A binder for this site on the phage gp6-like head-tail connector protein of Phyllobacteriaceae had to cover aromatic and aliphatic side chains while accommodating the charged and polar groups among them. Burying nonpolar surface is generally favorable, but a polar group stripped of water needs a new partner.

Target sequence: MWYTPTVSVAPTSEPVSLVEAKRHARVDATYDDDYLTDLISVARNHVEKYCGAALATQTVVVKADAWSDFTNLSVFPVQSIASIAYVDAVGVTQTLDAAVYELRGDAIILKYGQSWPSVQTGSLITVTAVIGATAVEPAVKHAILIRLADLYESRGSEDESGWTAFDALLSNHRYY

Starting minibinder: SSPSEERFRIFKMRLAELDVMYYYDKYRESRDPEERKENIKKTKETLEGLIENYPEQPEHRIFYEKIKAIEKELN

All structures and binding effects described here were inferred by computation, not measured.

The binder's first helix ran from target F76, past Y50 and A143, to H142, while its third helix lay against target L169 and H173. Each mutant was made from the running best and compared with it, and swaps were carried forward only where stated.

## L18I and V20I

With L18I and V20I, the modelled complex seemed far more loosely bound. Binder L18 had rested against target Y50, V140 and A143, whereas binder V20 had no consistent partner. The mutant could not be placed reliably. Isoleucine branches closer to the backbone than leucine and may have fitted position 18 poorly, although neither swap was tested alone.

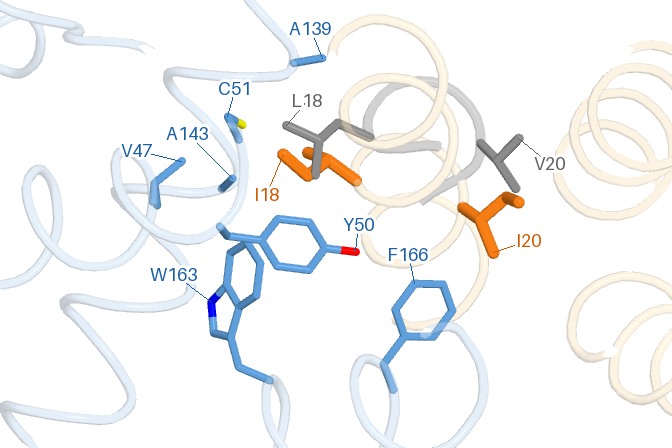
L18I and V20I near target Y50, A143 and F166, with old side chains gray, new ones orange and target residues blue. Only one of the repeated predictions is pictured each time, with dashes for its possible hydrogen bonds; the text goes by what most predictions agree on, which may be fewer bonds.

## R7E and F8L

In the presence of R7E and F8L, predicted binding appeared essentially unaffected. Both original residues had contacted target F76, and binder R7 had hydrogen-bonded to the target's L73 backbone. The glutamate only grazed target N72, and the leucine found no steady partner. New contacts elsewhere, including binder Y24 against target L169, may have compensated.

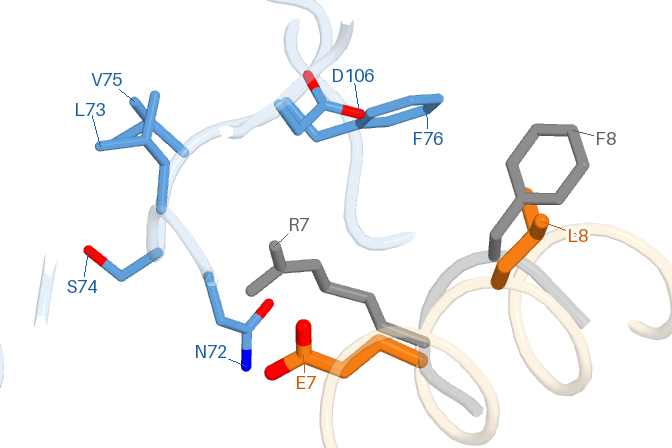
R7E and F8L beside target N72, L73 and F76.

## E59H

Once E59H was introduced, the computed interaction persisted much as before. This third-helix residue exchanged target H173 for L170 and S171, and binder R14 gained a hydrogen bond to the target's Y50 backbone. The new arrangement apparently offered no net advantage.

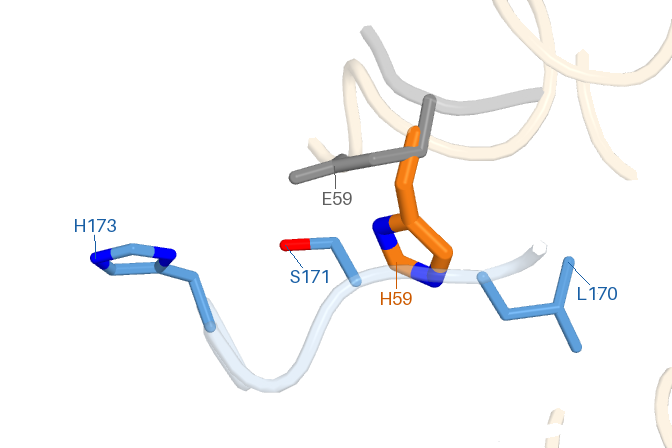
E59H with target L170, S171 and H173.

## D19S and Y24F

With D19S and Y24F, the complex was predicted to be more tightly bound, and this mutant became the running best. Binder D19 had placed a negative charge near target E137, so the neutral serine, which just brushed target A139, plausibly relieved a repulsion. Binder F24 lightly touched target L169, where the tyrosine had made no lasting contact, and binder S4 gained a hydrogen bond to target D106. The contributions of the two swaps could not be separated.

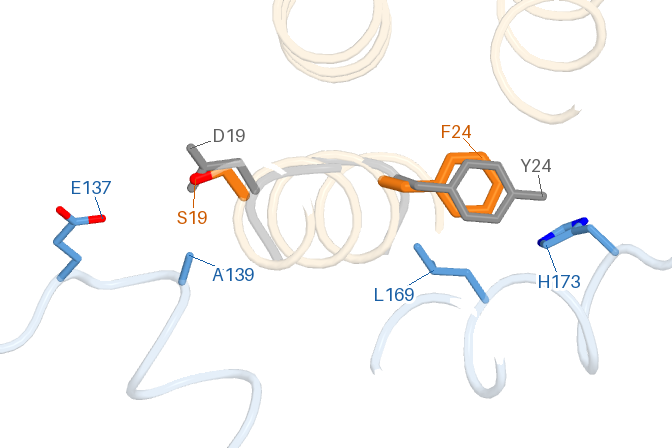
D19S and Y24F near target E137, A139 and L169.

## F8R

In the presence of F8R, modelled binding appeared enhanced, and the swap joined the running best. Arginine kept the phenylalanine's contact with target F76 and added a salt bridge to target D106, against which binder S4 and R7 now also settled. A long aliphatic stem with a positive tip probably suited this pairing of an aromatic ring and an acid.

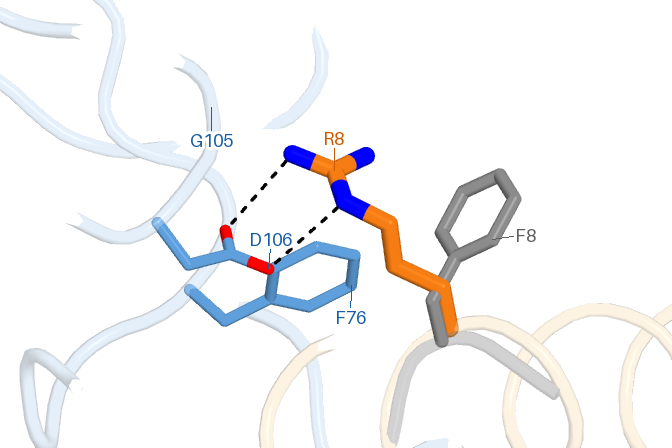
F8R beside target F76, G105 and D106.

## L18S and H60K

Once L18S and H60K were introduced, the predicted interaction weakened sharply. Binder L18 had nestled among target Y50, A139, V140 and A143, and binder H60 had leaned on target F166. No trustworthy arrangement emerged for the mutant. A small polar serine would be expected to leave the nonpolar patch unfilled, though the lysine may also have contributed.

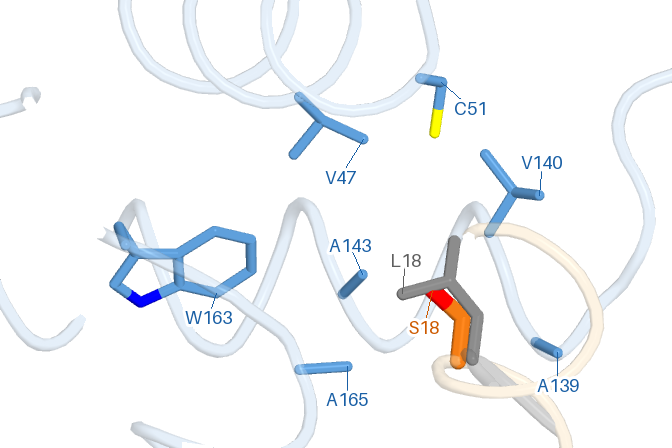
L18S among target A139, V140, A143 and W163.

## E17K and V20N

With E17K and V20N, the computed complex seemed more loosely bound. Binder E17 had hydrogen-bonded to target Y50 and contacted F166, whereas lysine merely skimmed Y50 and N172. Position 20 traded a faint contact with target L169 for one with R174, and the binder shifted. Lysine cannot accept a hydrogen bond from a tyrosine hydroxyl, which may explain part of the loss.

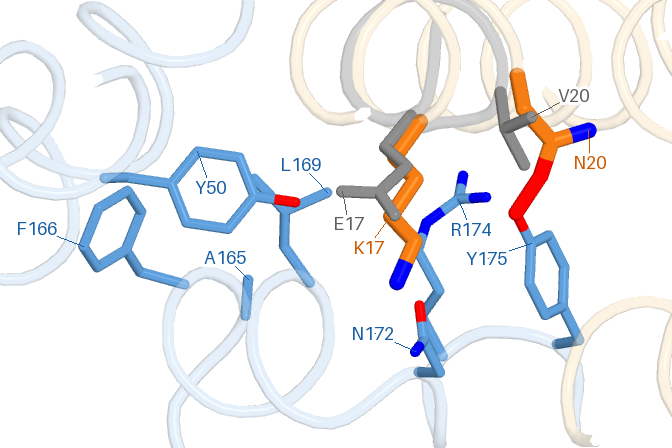
E17K and V20N near target Y50, L169, N172 and R174.

## S19L and E29K

In the presence of S19L and E29K, predicted binding appeared diminished. Leucine pressed on target A139, which serine had only brushed, and binder residue 29 moved its glancing contact from target H142 to target H24. Binder R14 lost its bond to the target's Y50 backbone, and binder Y22 left target P138. Bulk at position 19 may have displaced the helix, but the charge reversal could also have mattered.

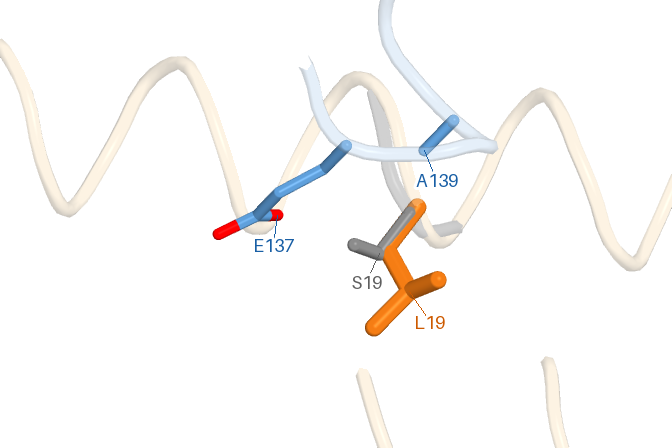
S19L beside target E137 and A139.

## F11Y and D25Q

Once F11Y and D25Q were introduced, the modelled interaction weakened. Tyrosine retained the phenylalanine's contacts with target C51, A53 and F76. Glutamine lay against target H142 and I146 but lacked the aspartate's hydrogen bond to H142, and the binder shifted on the target. That missing bond was a plausible cause, although the pairing left this uncertain.

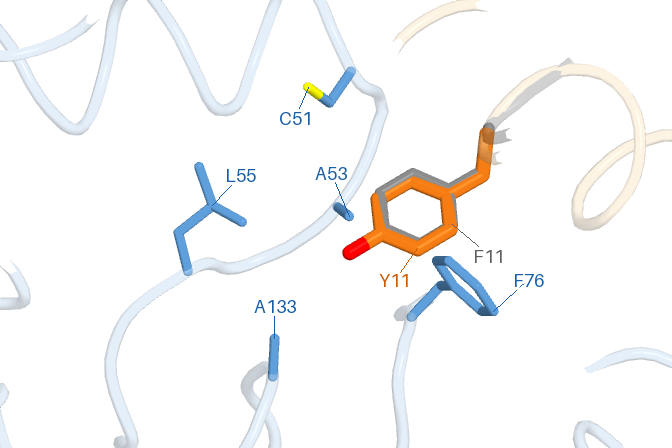
F11Y among target C51, A53 and F76.

## D25Q and K66E

With D25Q and K66E, the complex was predicted to be far more loosely bound. Glutamine again touched target H142 without hydrogen-bonding to it, while binder residue 66, previously unengaged, grazed target H173. Binder R7, R14 and Y22 also lost interactions. The recurrence suggested that H142 preferred the shorter, charged aspartate, but D25Q was never tested alone, and the contacts did not explain the larger loss.

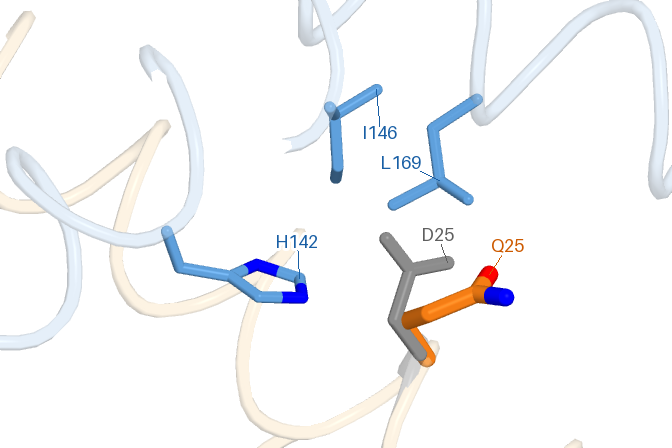
D25Q near target H142, I146 and L169.

## F11Y and M21L

In the presence of F11Y and M21L, computed binding appeared enhanced, and both swaps entered the running best. Tyrosine again preserved the contacts at position 11. Methionine had touched target A143, A165 and L169, whereas leucine sat against A168 and L169. Binder L18 also gained target W163, and binder E59 gained target F166. The less flexible leucine may have seated the helix better, though a contribution from tyrosine could not be excluded.

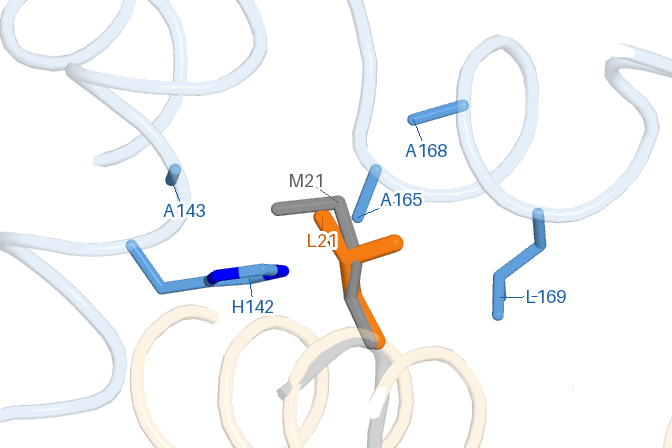
M21L among target A143, A165, A168 and L169.

## S4G

Once S4G was introduced, the predicted interaction persisted almost unaltered. Glycine gave up the serine's hydrogen bond to target D106 and only skirted D106 and N72, while binder P3 came to rest on N72. The bond therefore seemed dispensable.

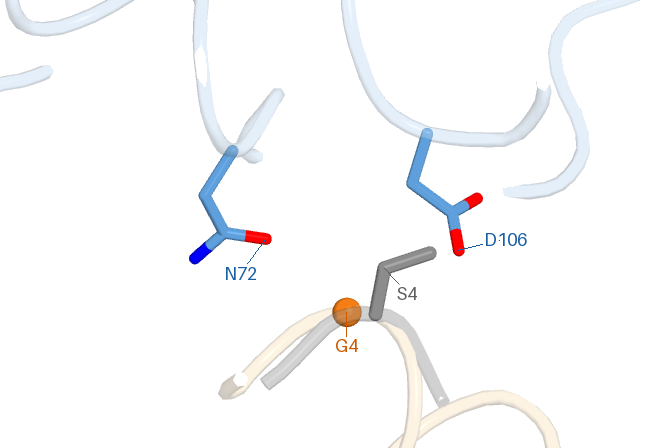
S4G beside target N72 and D106.

## R7H

With R7H, the modelled complex seemed about as tightly bound. Arginine had hydrogen-bonded to the target's L73 backbone and formed a salt bridge with D106. Histidine bonded instead to the target's G52 backbone and stayed against F76, an apparently comparable way of engaging this region.

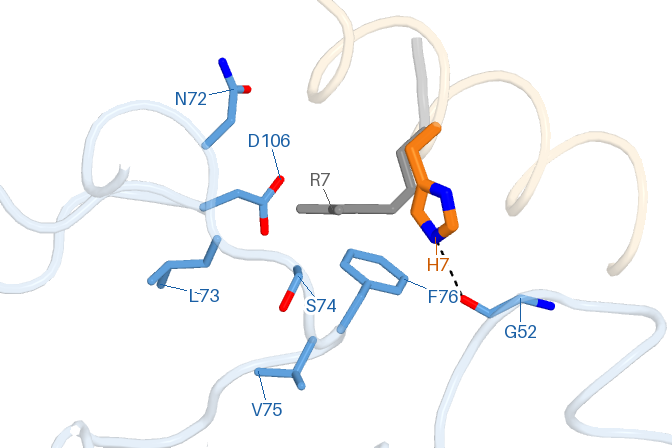
R7H near target G52, L73, F76 and D106.

## L21R

In the presence of L21R, predicted binding appeared largely unaffected. Leucine's contacts with target A168 and L169 gave way to contacts with I146 and A165 and a hydrogen bond to the A165 backbone. Arginine's stem presumably supplied nonpolar surface while its tip found a polar partner.

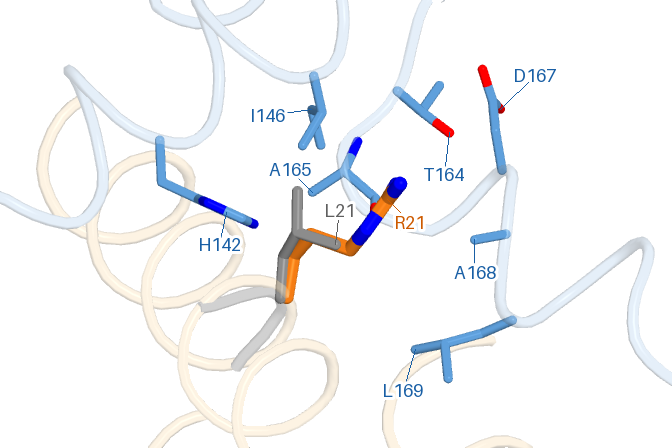
L21R among target I146, A165, A168 and L169.

## R7P and R14E

Once R7P and R14E were introduced, the computed interaction weakened greatly. Proline lost the arginine's links to target L73, F76 and D106, and binder S4 also parted from D106. Glutamate remained against target Y50 and C51 but could not donate the hydrogen bond to the Y50 backbone. Position 7 had tolerated other residues, so proline's distortion of the helix, the charge reversal at 14, or both were likely responsible.

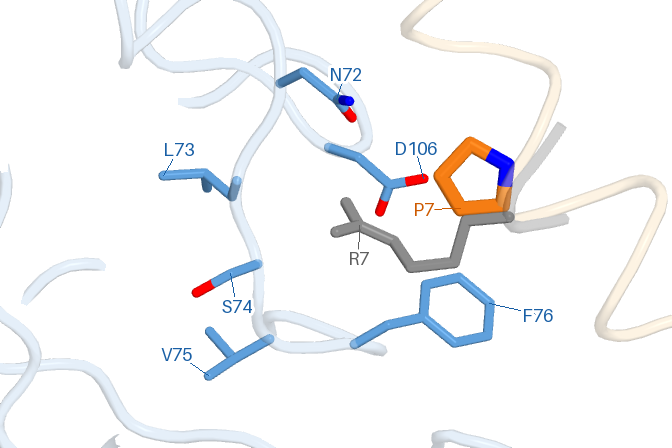
R7P near target N72, L73, F76 and D106.

## S4K

With S4K, the complex seemed about as tightly bound in the prediction. Lysine stayed against target D106 but hydrogen-bonded to the target's T71 backbone instead. No salt bridge appeared, illustrating that a positive charge near an acid need not bring a gain.

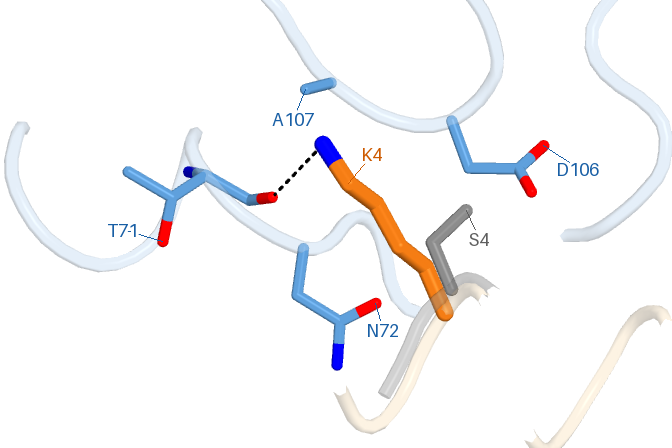
S4K beside target T71 and D106.

## L21N and F24L

In the presence of L21N and F24L, modelled binding appeared diminished. Both original residues had covered target L169. Asparagine kept that contact and hydrogen-bonded to target N172 but lost A168, while the new leucine moved to target H173. Binder L18 also lost target W163. The added polar bond probably failed to repay the poorer nonpolar coverage.

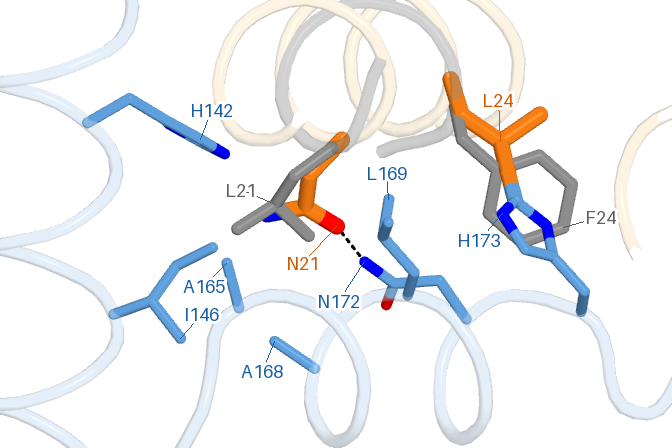
L21N and F24L near target A168, L169, N172 and H173.

## S4R and E59W

Once S4R and E59W were introduced, the predicted interaction remained much the same. Arginine replaced the serine's hydrogen bond with one to the target's T71 backbone and lay along N72, D106 and A107. Tryptophan kept target F166 and added L169, but binder E17 and H60 lost F166. The larger side chains may simply have redistributed contacts.

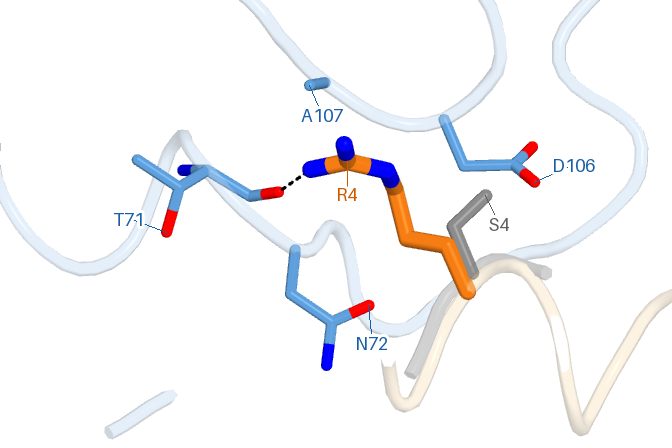
S4R with target T71, N72, D106 and A107.

## The resulting design and the target's preferences

The overall best design carried F8R, F11Y, D19S, M21L and Y24F. It was predicted to bind far better than the starting design, and its interface was modelled with confidence.

Final sequence: SSPSEERRRIYKMRLAELSVLYYFDKYRESRDPEERKENIKKTKETLEGLIENYPEQPEHRIFYEKIKAIEKELN

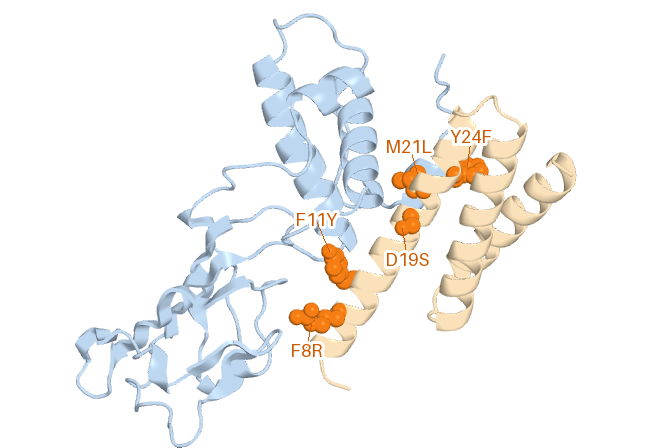
The whole final complex, with the target pale blue, the binder pale orange and side chains that differ from the start as orange spheres.

The predictions favored a first helix with a nonpolar core. Binder L18 sat among target Y50, V140, A143 and W163, aromatic residues at 11 and 22 covered target F76 and P138 respectively, and binder L21 and F24 met target L169, supported by F63 from the third helix.

Around this core, they favored arginine at binder position 8 for target F76 and D106, the only gain traced to a single swap. Evidence from paired swaps supported a small neutral residue at 19 near target E137, binder R14 and E17 as hydrogen-bond partners for target Y50, and binder D25 for target H142. Binder positions 4, 7 and 59 tolerated several side chains without benefit, and 21 also accepted arginine.

The binder changes to avoid, each inferred from paired swaps, were isoleucine or serine at 18, charge reversal at 14 or 17, an acid or a bulky residue at 19, asparagine at 21, glutamine at 25 and proline at 7.